Substitutions in a minibinder against 3-dehydro-L-gulonate-6-phosphate decarboxylase

The target was bacterial 3-dehydro-L-gulonate-6-phosphate decarboxylase.

Target sequence: MSRPLLQLALDHTSLQAAQRDVATLADHVDIVEAGTILCLTEGLNAVRALREQCPDKIIVADWKVADAGETLAEQAFGAGANWMTIICAAPLATVERGHEVALRRGGEIQMELFGHWTLDDARAWHHIGVKQAIYHRGRDAQASGQQWDEADLAKMKALSDIGLQLSITGGITPRRPAAV

Starting binder sequence: MEEKEFDDLDEFLEELKKLKITSIPGGGIEVNGEDYVGSEIPLSLKEENGKKYVVVYVEDKKYVLKTKSFKELEELFKRLSEYLDEIEEEEKKR

Here is the predicted structure of the unmutated complex.
């Protein structure tokens, strides 16, 4: 269990265009993500259509939920998503309600760590039963040329020590030789 | 942020392979001798003005492949999947 998963993130503004690309690309990837832009444009149908097109793939509803966790989780998982994102700014109650739906429907919540959050928040999410977090560098940080610094690596390690499985947005992070 | 554009699939893949991505037991990525939980490798497929391109961010760089055909796009994802299989096989030998 050491193979990295390959994720196709669909940031199209048209479901028809996204599905055209997915028709052959899905055979080569593990995860198909209905991106936020696609979902805002096409609504719930983005998730439903991709699930129908890709019955055997992990489907992500990248909804960045901030409120109404039960209602939105019922919609996302009911449409066929395996995973739904909740942004770290959401109240813990929102996370708890979304996670309860995930348990009933066999899905998972991914906490998207965009903005302000603390390790105490992360411990609370883990205590609720959330298994996944997405460490995020934001588009503005990427544009400014910021690299993963020592503080970022320390935060990622602390999250992992809490027990959260991390996904890393902002790209691939190369292994550096260990100082010996 | 440094941007590198490619219009040749082989050059794009060779540049990505130089990154020496590894995985560790438990699904982690090792950076500077430190372990942390593993990640997915996200490739963004974008279409602007009828043109398709693939974007991958690597540390402080933006790698962009401008695809010339849908066959090239499919080949990219197929070869990336095969490369990840090779990484897994290398890790099993440790």
């Amino acid at each position: 269990m050491s193979r990295p998963l390959l994720q196709l993130a669909l940031d199209h503004t048209s479901l028809q265009a996204a599905q055209r690309d997915v028709a052959t690309l899905a055979d080569h990837v593990d995860i198909v993500e209905a991106g936020t832009i696609l979902c805002l444009t096409e609504g719930l149908n983005a998730v439903r259509a991709l699930r129908e097109q890709c019955p055997d793939k992990i489907i992500v509803a990248d909804w960045k939920v901030a409120d109404a966790g039960e209602t939105l989780a019922e919609q996302a998982f009911g449409a066929g998503a395996n995973w739904m994102t909740i942004i770290c700014a959401a109240p813990l109650a929102t996370v708890e309600r979304g996670h309860e739906v995930a348990l009933r429907r066999g899905g998972e919540i991914q906490m998207e760590l965009f903005g302000h959050w603390t390790l105490d928040d992360a411990r609370a999410w883990h205590h609720i039963g959330v298994k996944q977090a997405i460490y995020h560098r934001g588009r503005d940080a990427q544009a400014s040329g910021q690299q993963w610094d020592e503080a970022d690596l320390a935060k990622m390690k602390a999250l992992s020590d809490i027990g959260l499985q991390l996904s890393i947005t902002g790209g691939i992070t190369p292994r550096r030789p260990a100082a010996v | 942020m440094e941007e590198k554009e490619f219009d040749d699939l082989d050059e794009f893949l060779e540049e990505l392979k130089k990154l020496k991505i590894t995985s560790i037991p438990g699904g982690g990525i090792e950076v500077n001798g430190e372990d942390y939980v593993g990640s997915e490798i996200p490739l963004s497929l974008k279409e602007e003005n009828g043109k398709k391109y693939v974007v991958v961010y690597v540390e402080d760089k933006k790698y962009v492949l401008k695809t010339k055909s849908f066959k090239e796009l499919e080949e990219l994802f197929k070869r990336l999947s095969e490369y990840l299989d090779e990484i897994e096989e290398e890790e099993k030998k440790r």

All structures and outcomes described here were computed, and none was measured experimentally.

1. As for L13M, the binder was predicted to bind about as well as the starting design, which remained the template, the best design so far. Neither leucine nor methionine at this position in the binder's first helix kept steady contact with the target. The pose shifted, and binder L45 lost its backbone hydrogen bond to target A9, while binder L43 gained contact with target L6.

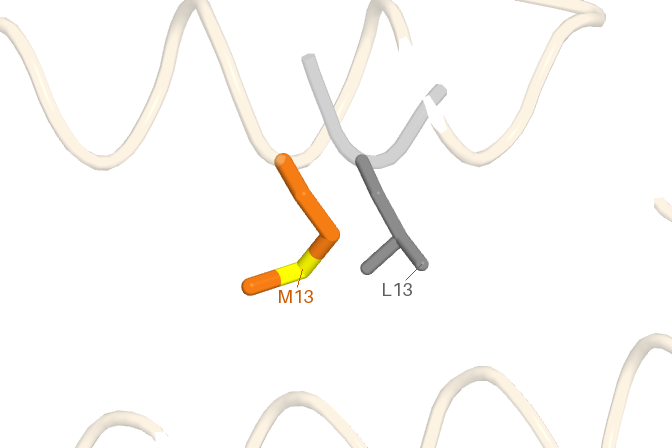
L13M is shown with the old side chain gray and the new one orange; target residues, blue in the close-ups, are too distant to appear here. These views use one predicted model apiece and draw its polar contacts as dashes; a bond that most other predictions lack is treated as absent in the text.

2. The binder with G27I and Y36G was predicted to underperform the template. Of these loop residues, G27 had made no steady target contact, and Y36 had only grazed the target around M156 and I168. The mutant could not be placed with confidence, so contacts offered no explanation. Removing one glycine and adding another may have changed the shapes the loop could adopt.

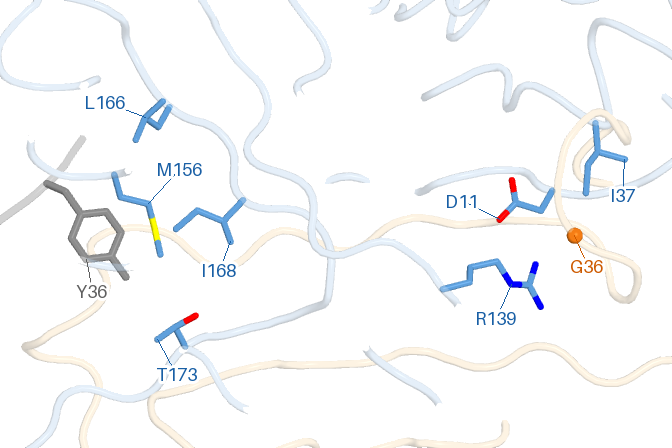
Y36G is laid onto the earlier pose, with target residues including M156, L166, I168 and T173.

3. On the matter of K20M and D60E, predicted binding was essentially unaffected, and the template stayed. Both lay in binder loops. Methionine lost the faint contact K20 had made with target R175, while E60 kept the charge of aspartate and rested against target Q147 as before.

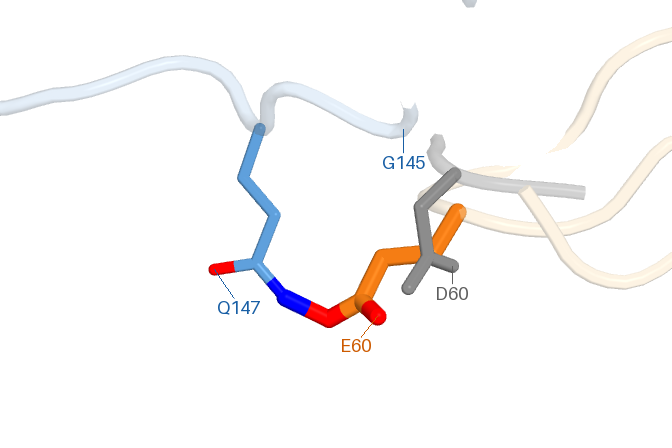
D60E is shown with target G145 and Q147.

4. The predicted affinity conferred by I41L, F70Q and E88Y far exceeded that of the template. In the binder's second strand, L41 kept the backbone hydrogen bonds to target L5 and Q7 and the packing against L6 and I172, but no longer touched P4. In the second helix, F70 had lain against target D21 and T24; glutamine hydrogen-bonded to both and to the backbone of R20, plausibly a better match for that polar surface. E88 had touched only target R3, whereas tyrosine covered M1, S2 and R3 and hydrogen-bonded to the M1 backbone. Binder L45 also gained a backbone bond to target D11. The three substitutions shared the credit, and this mutant became the template.

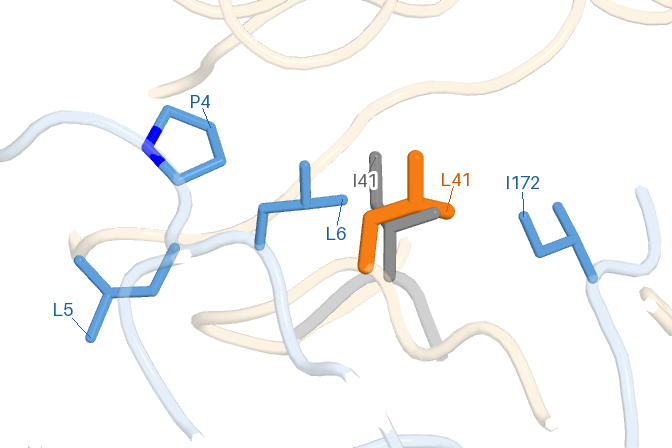
I41L is shown with target P4, L5, L6 and I172.

5. If Y57E was introduced, binding was predicted to weaken. From the binder's third strand, tyrosine had hydrogen-bonded to target R139, leaned on Q142 and made a backbone bond to I172. Glutamate gave these up for contact with G170 and a backbone bond to G171, and binder S44 lost its hydrogen bond to target D11. A negative charge formed no salt bridge with R139, and probably could not replace the ring's reach and surface.

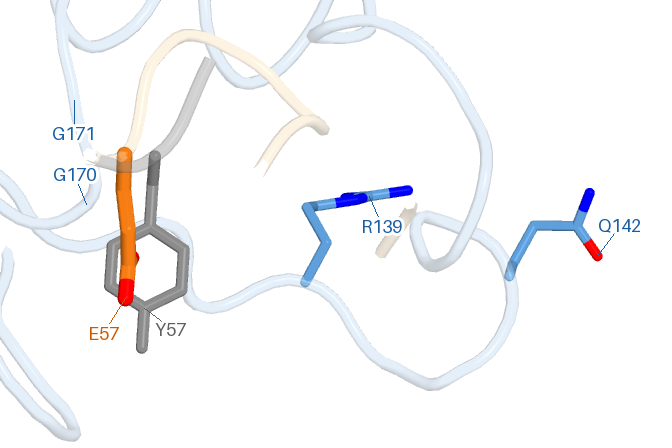
Y57E is shown with target R139, Q142, G170 and G171.

6. Once E59H was introduced, the design became a weaker binder in the prediction. Histidine in this binder loop retained both the backbone bond to target I172 and the contact with P174, so the local contacts did not explain the result. Farther away, binder E40 lost contact with target L5, and binder K46 with target D11.

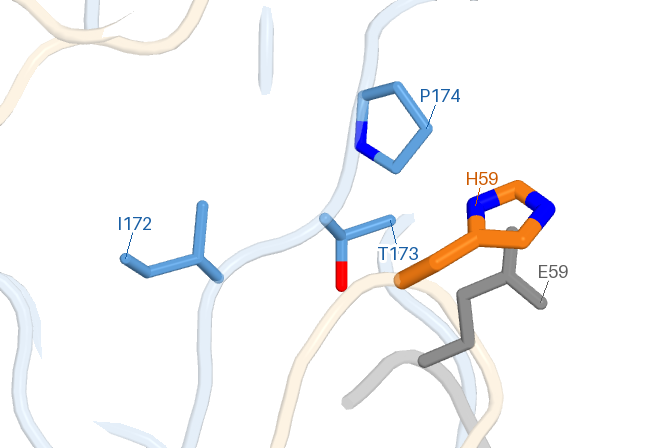
E59H is shown with target I172, T173 and P174.

7. As for L41T and E59L, the binder ended up with poorer predicted binding. Threonine kept the strand's backbone bond to target L5 but lost the one to Q7, along with the packing against L6 and I172. L59 left target I172 and P174 and merely brushed L153 as the pose shifted. A short, polar threonine probably suited the hydrophobic patch poorly, though either substitution could have been responsible.

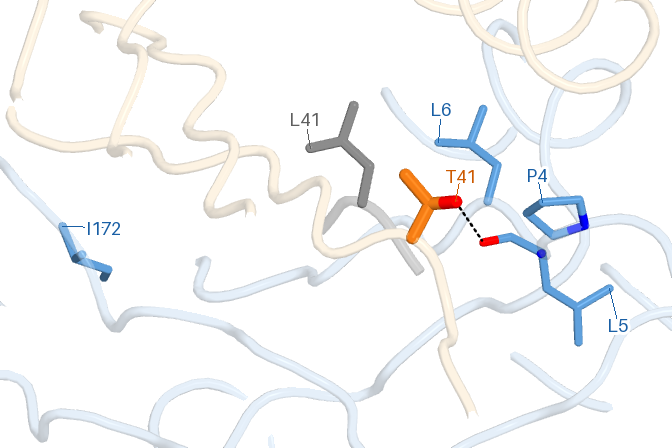
L41T is shown with target P4, L5, L6 and I172.

8. The binder with L45F was predicted to underperform the template by a wide margin. Leucine, in the second strand, had nestled against target L8, H12 and D21 while its backbone bonded to A9 and D11. Phenylalanine made only glancing contact with L8, A9 and D21, the backbone bonds disappeared, and the pose moved. The ring was probably too bulky to let the two strands stay paired there.

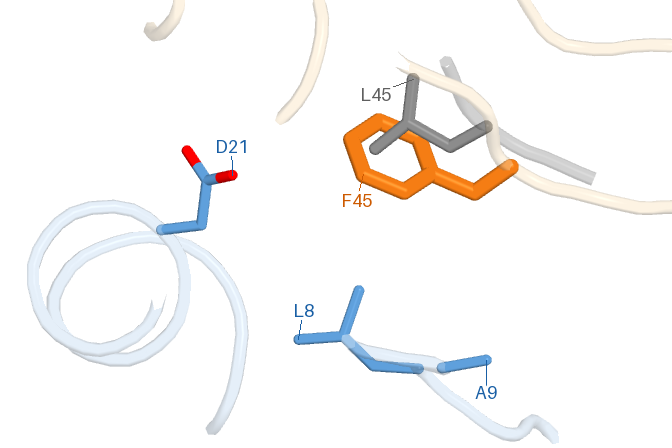
L45F is shown with target L8, A9 and D21, the old binder laid onto the new pose.

9. On the matter of S23V, predicted binding was about unchanged, so the substitution was not kept. Serine in this binder loop had touched target P4, and valine reached M1 as well, while binder E40 lost contact with target L5. The extra nonpolar contact at the target's N-terminus brought no evident net benefit.

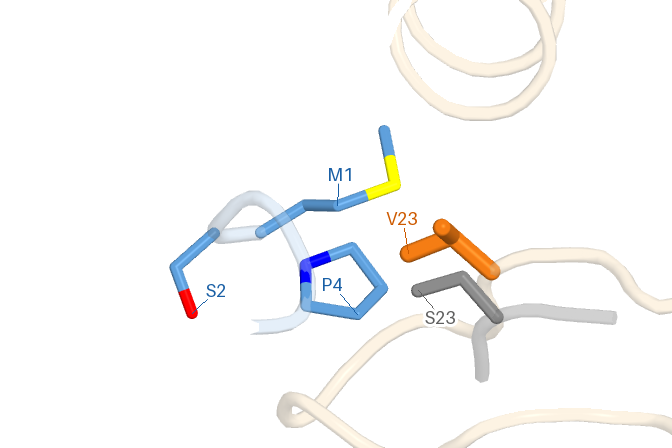
S23V is shown with target M1, S2 and P4.

10. The predicted affinity conferred by S44E, E59I and Q70E trailed that of the template. Binder S44 had hydrogen-bonded to target D11; glutamate gained a salt bridge to R139 but put a negative charge beside D11, and neighboring binder L45 lost its backbone bonds to A9 and D11. I59 kept the backbone bond to target I172 and lay against I172 and T173 instead of P174. E70 lost the glutamine's hydrogen bonds and only skimmed target T24. Acids facing target D11 and D21 were plausible liabilities, but no substitution was isolated.

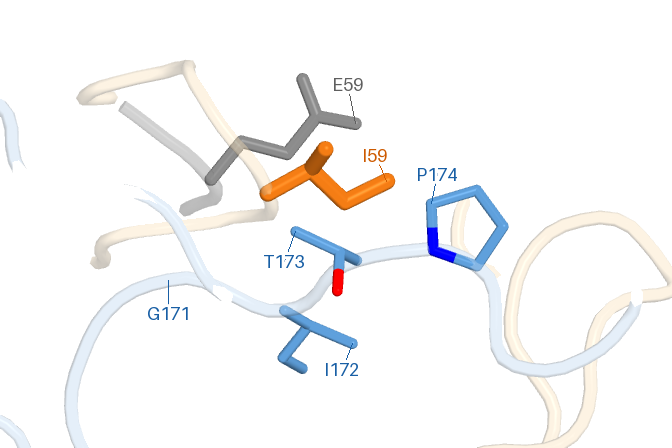
E59I is shown with target G171, I172, T173 and P174.

11. If E34Q, D35L and E59D were introduced, binding was expected to weaken. All three sat in binder loops. Q34 still touched target P174, and D59 kept its contact with P174 and its backbone bond to I172. The clearest local change was at position 35, where leucine lost the aspartate's contact with target R175. Removing an acid beside an arginine may have cost something, although the effects could not be separated.

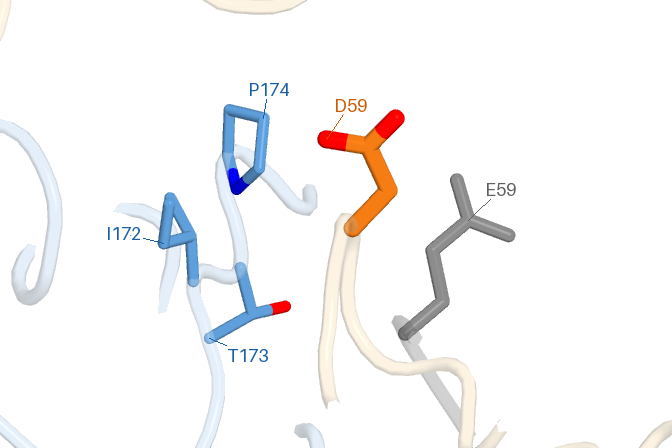
E59D is shown with target I172, T173 and P174.

12. Once E40I and P42I were introduced, the design became a tighter binder in the prediction. Both lay in the binder's second strand. E40 had touched target L5 and hydrogen-bonded to S167; isoleucine gave up that bond and settled against L5, Q7, I31 and W83, a largely hydrophobic group. I42 rested on target Q7, which proline had only grazed. Isoleucine also favors strands, so both packing and backbone shape may have helped. Although binder Y57 lost its backbone bond to target I172, the pair was carried forward in the new template.

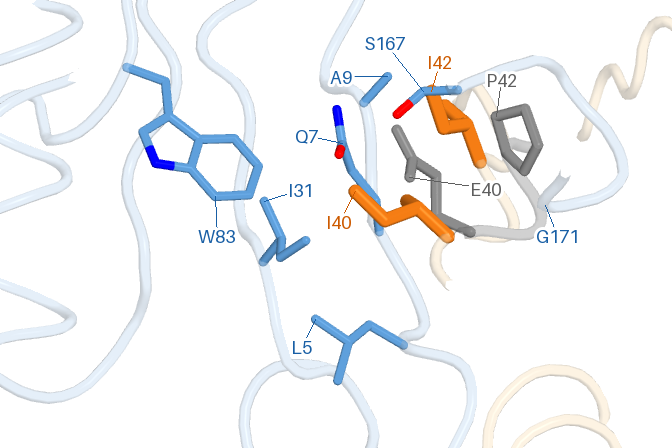
E40I and P42I are shown with target residues including L5, Q7, I31, W83 and S167.

13. As for G38S, the binder ended up with better predicted binding. Glycine, in the loop before the second strand, had made no steady target contact, and serine only brushed target I172. So little contact hardly explained the gain; serine may have restrained the loop leading into the strand. This mutant became the template.

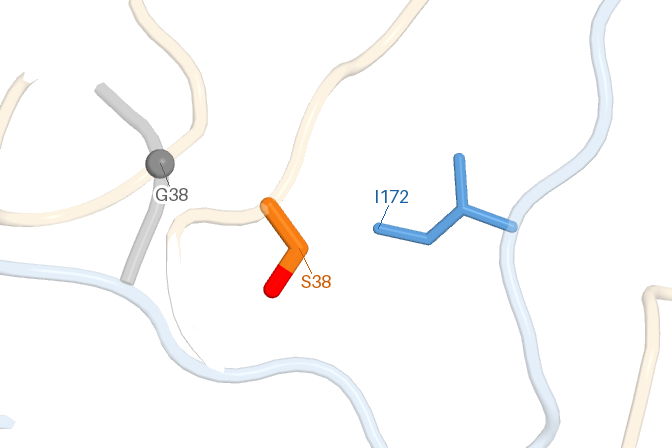
G38S is shown with target I172, the old binder laid onto the new pose.

14. The binder with L43S and D85W was predicted to underperform the template. Serine preserved the strand's backbone bonds to target Q7 and A9, though it removed hydrophobic bulk. In the second helix, tryptophan still lay against target R3 but could not form the aspartate's salt bridge. Losing that charge pair was a plausible cause, but L43S could also have contributed.

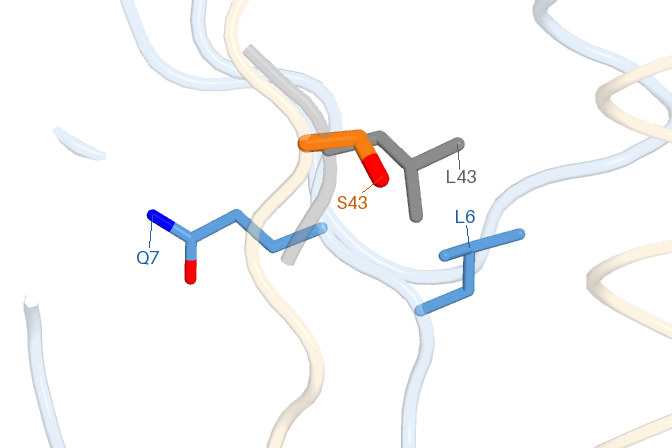
L43S is shown with target L6 and Q7.

15. On the matter of L19Q, L73G and Y88D, predicted binding suffered badly. Binder loop residue L19 had lightly touched target I172 and T173, while in the second helix L73 had met target L25 and Y88 had covered M1, S2 and R3. No reliable pose emerged, so new contacts could not be read. Each substitution removed nonpolar surface, and glycine may also have destabilized the helix.

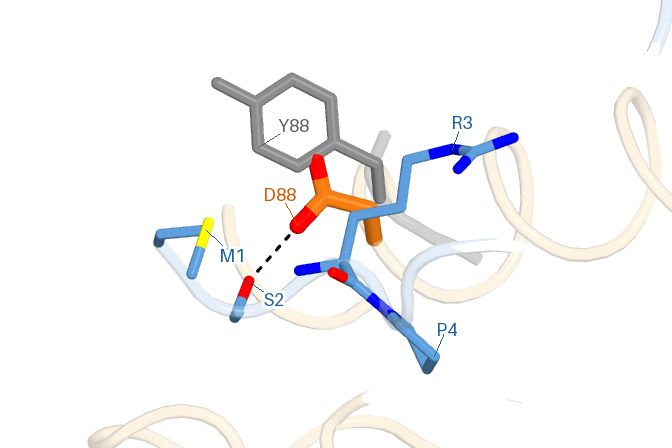
Y88D is shown with target M1, S2, R3 and P4.

16. The predicted affinity conferred by V37E and K52R fell short of the template's. In the binder loop, V37 had grazed target I172, whereas glutamate lay against L164 and Q165 in a shifted pose. In the third strand, arginine kept the lysine's salt bridge to target D21 but brought its positive charge close to target R20. Either that repulsion or the displaced loop might have accounted for the loss.

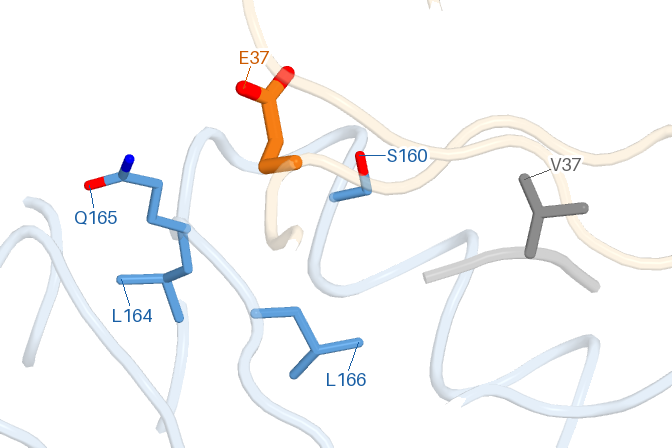
V37E is shown with target S160, L164, Q165 and L166, the old binder laid onto the new pose.

17. If I40L and L73F were introduced, binding was predicted to weaken greatly. Leucine at binder position 40 kept contact with target L5 but lost I31. Phenylalanine at 73 scarcely reached target L25, against which leucine had sat, and nearby binder E74 lost its hydrogen bond to target H28. The ring may have disturbed the fit between the helices, but the two substitutions were not tested apart.

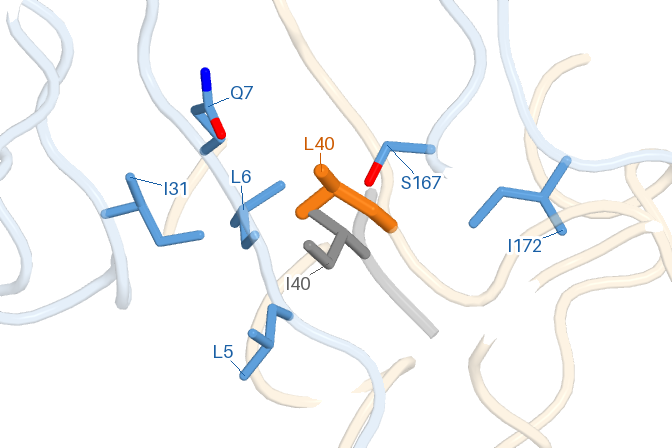
I40L is shown with target residues including L5, Q7, I31 and S167.

18. Once Y88E was introduced, the design became a weaker binder in the prediction. This restored the starting residue in the second helix, which again touched only target R3, giving up M1 and S2 as the pose shifted. Taken alone, it supported a contribution from tyrosine, whose broad ring apparently served the target's N-terminus better than an acid did, even beside an arginine.

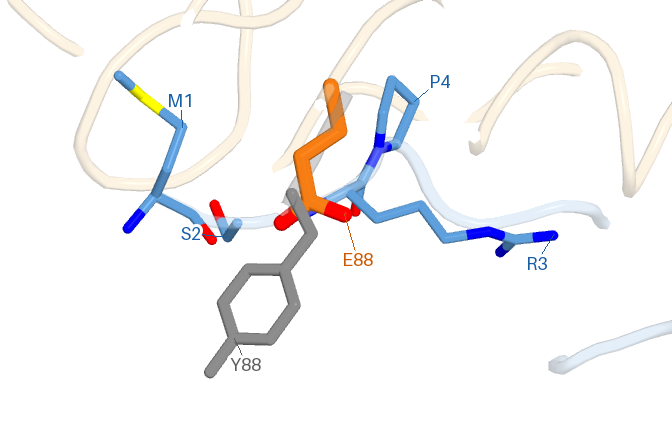
Y88E is shown with target M1, S2, R3 and P4.

The best design overall was mutant 13, carrying G38S, E40I, I41L, P42I, F70Q and E88Y. It was predicted to bind far better than the starting design, with a confidently modelled interface.

Final binder sequence: MEEKEFDDLDEFLEELKKLKITSIPGGGIEVNGEDYVSSILILSLKEENGKKYVVVYVEDKKYVLKTKSQKELEELFKRLSEYLDEIYEEEKKR

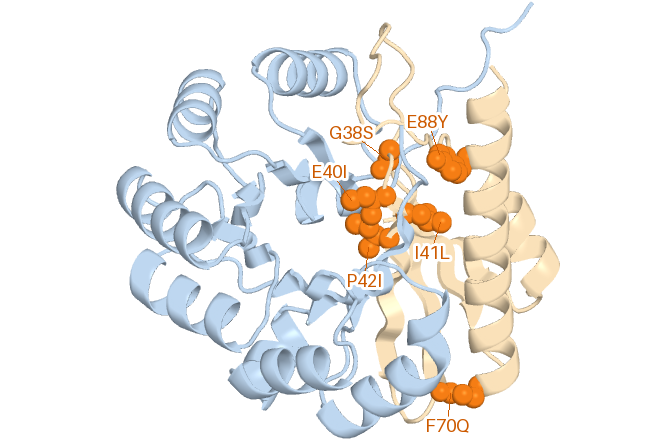
The final complex is shown with the target pale blue, the binder pale orange and the side chains that differ from the start as orange spheres.

The predictions favored a binder whose residues 39 to 45 paired, backbone to backbone, with the target from L5 to D11. Along that stretch they favored aliphatic side chains: I40 against target L5 and I31, L41 against L6, I42 against Q7, and L45 against L8, H12 and D21. Serine was preferred to glycine at binder position 38, for reasons the contacts left unclear.

The binder's second helix carried much of the remaining interface. The favored design placed Q70 within hydrogen-bonding reach of target D21 and T24, L73 and F77 against the hydrophobic surface around target L25, and E74 at target H28. Binder D85 paired with target R3, and Y88 covered the N-terminus, while K52 in the third strand paired with target D21.

The clearest things to avoid, each predicted to be harmful alone, were phenylalanine at binder position 45, glutamate at 57 or 88, and histidine at 59. Every mutant that replaced E59 fared worse, though mostly with other substitutions present. With the same caveat, the predictions disfavored threonine at 41, glycine or phenylalanine at 73, loss of the acid at 85, and like charges next to target D11, R20 or D21.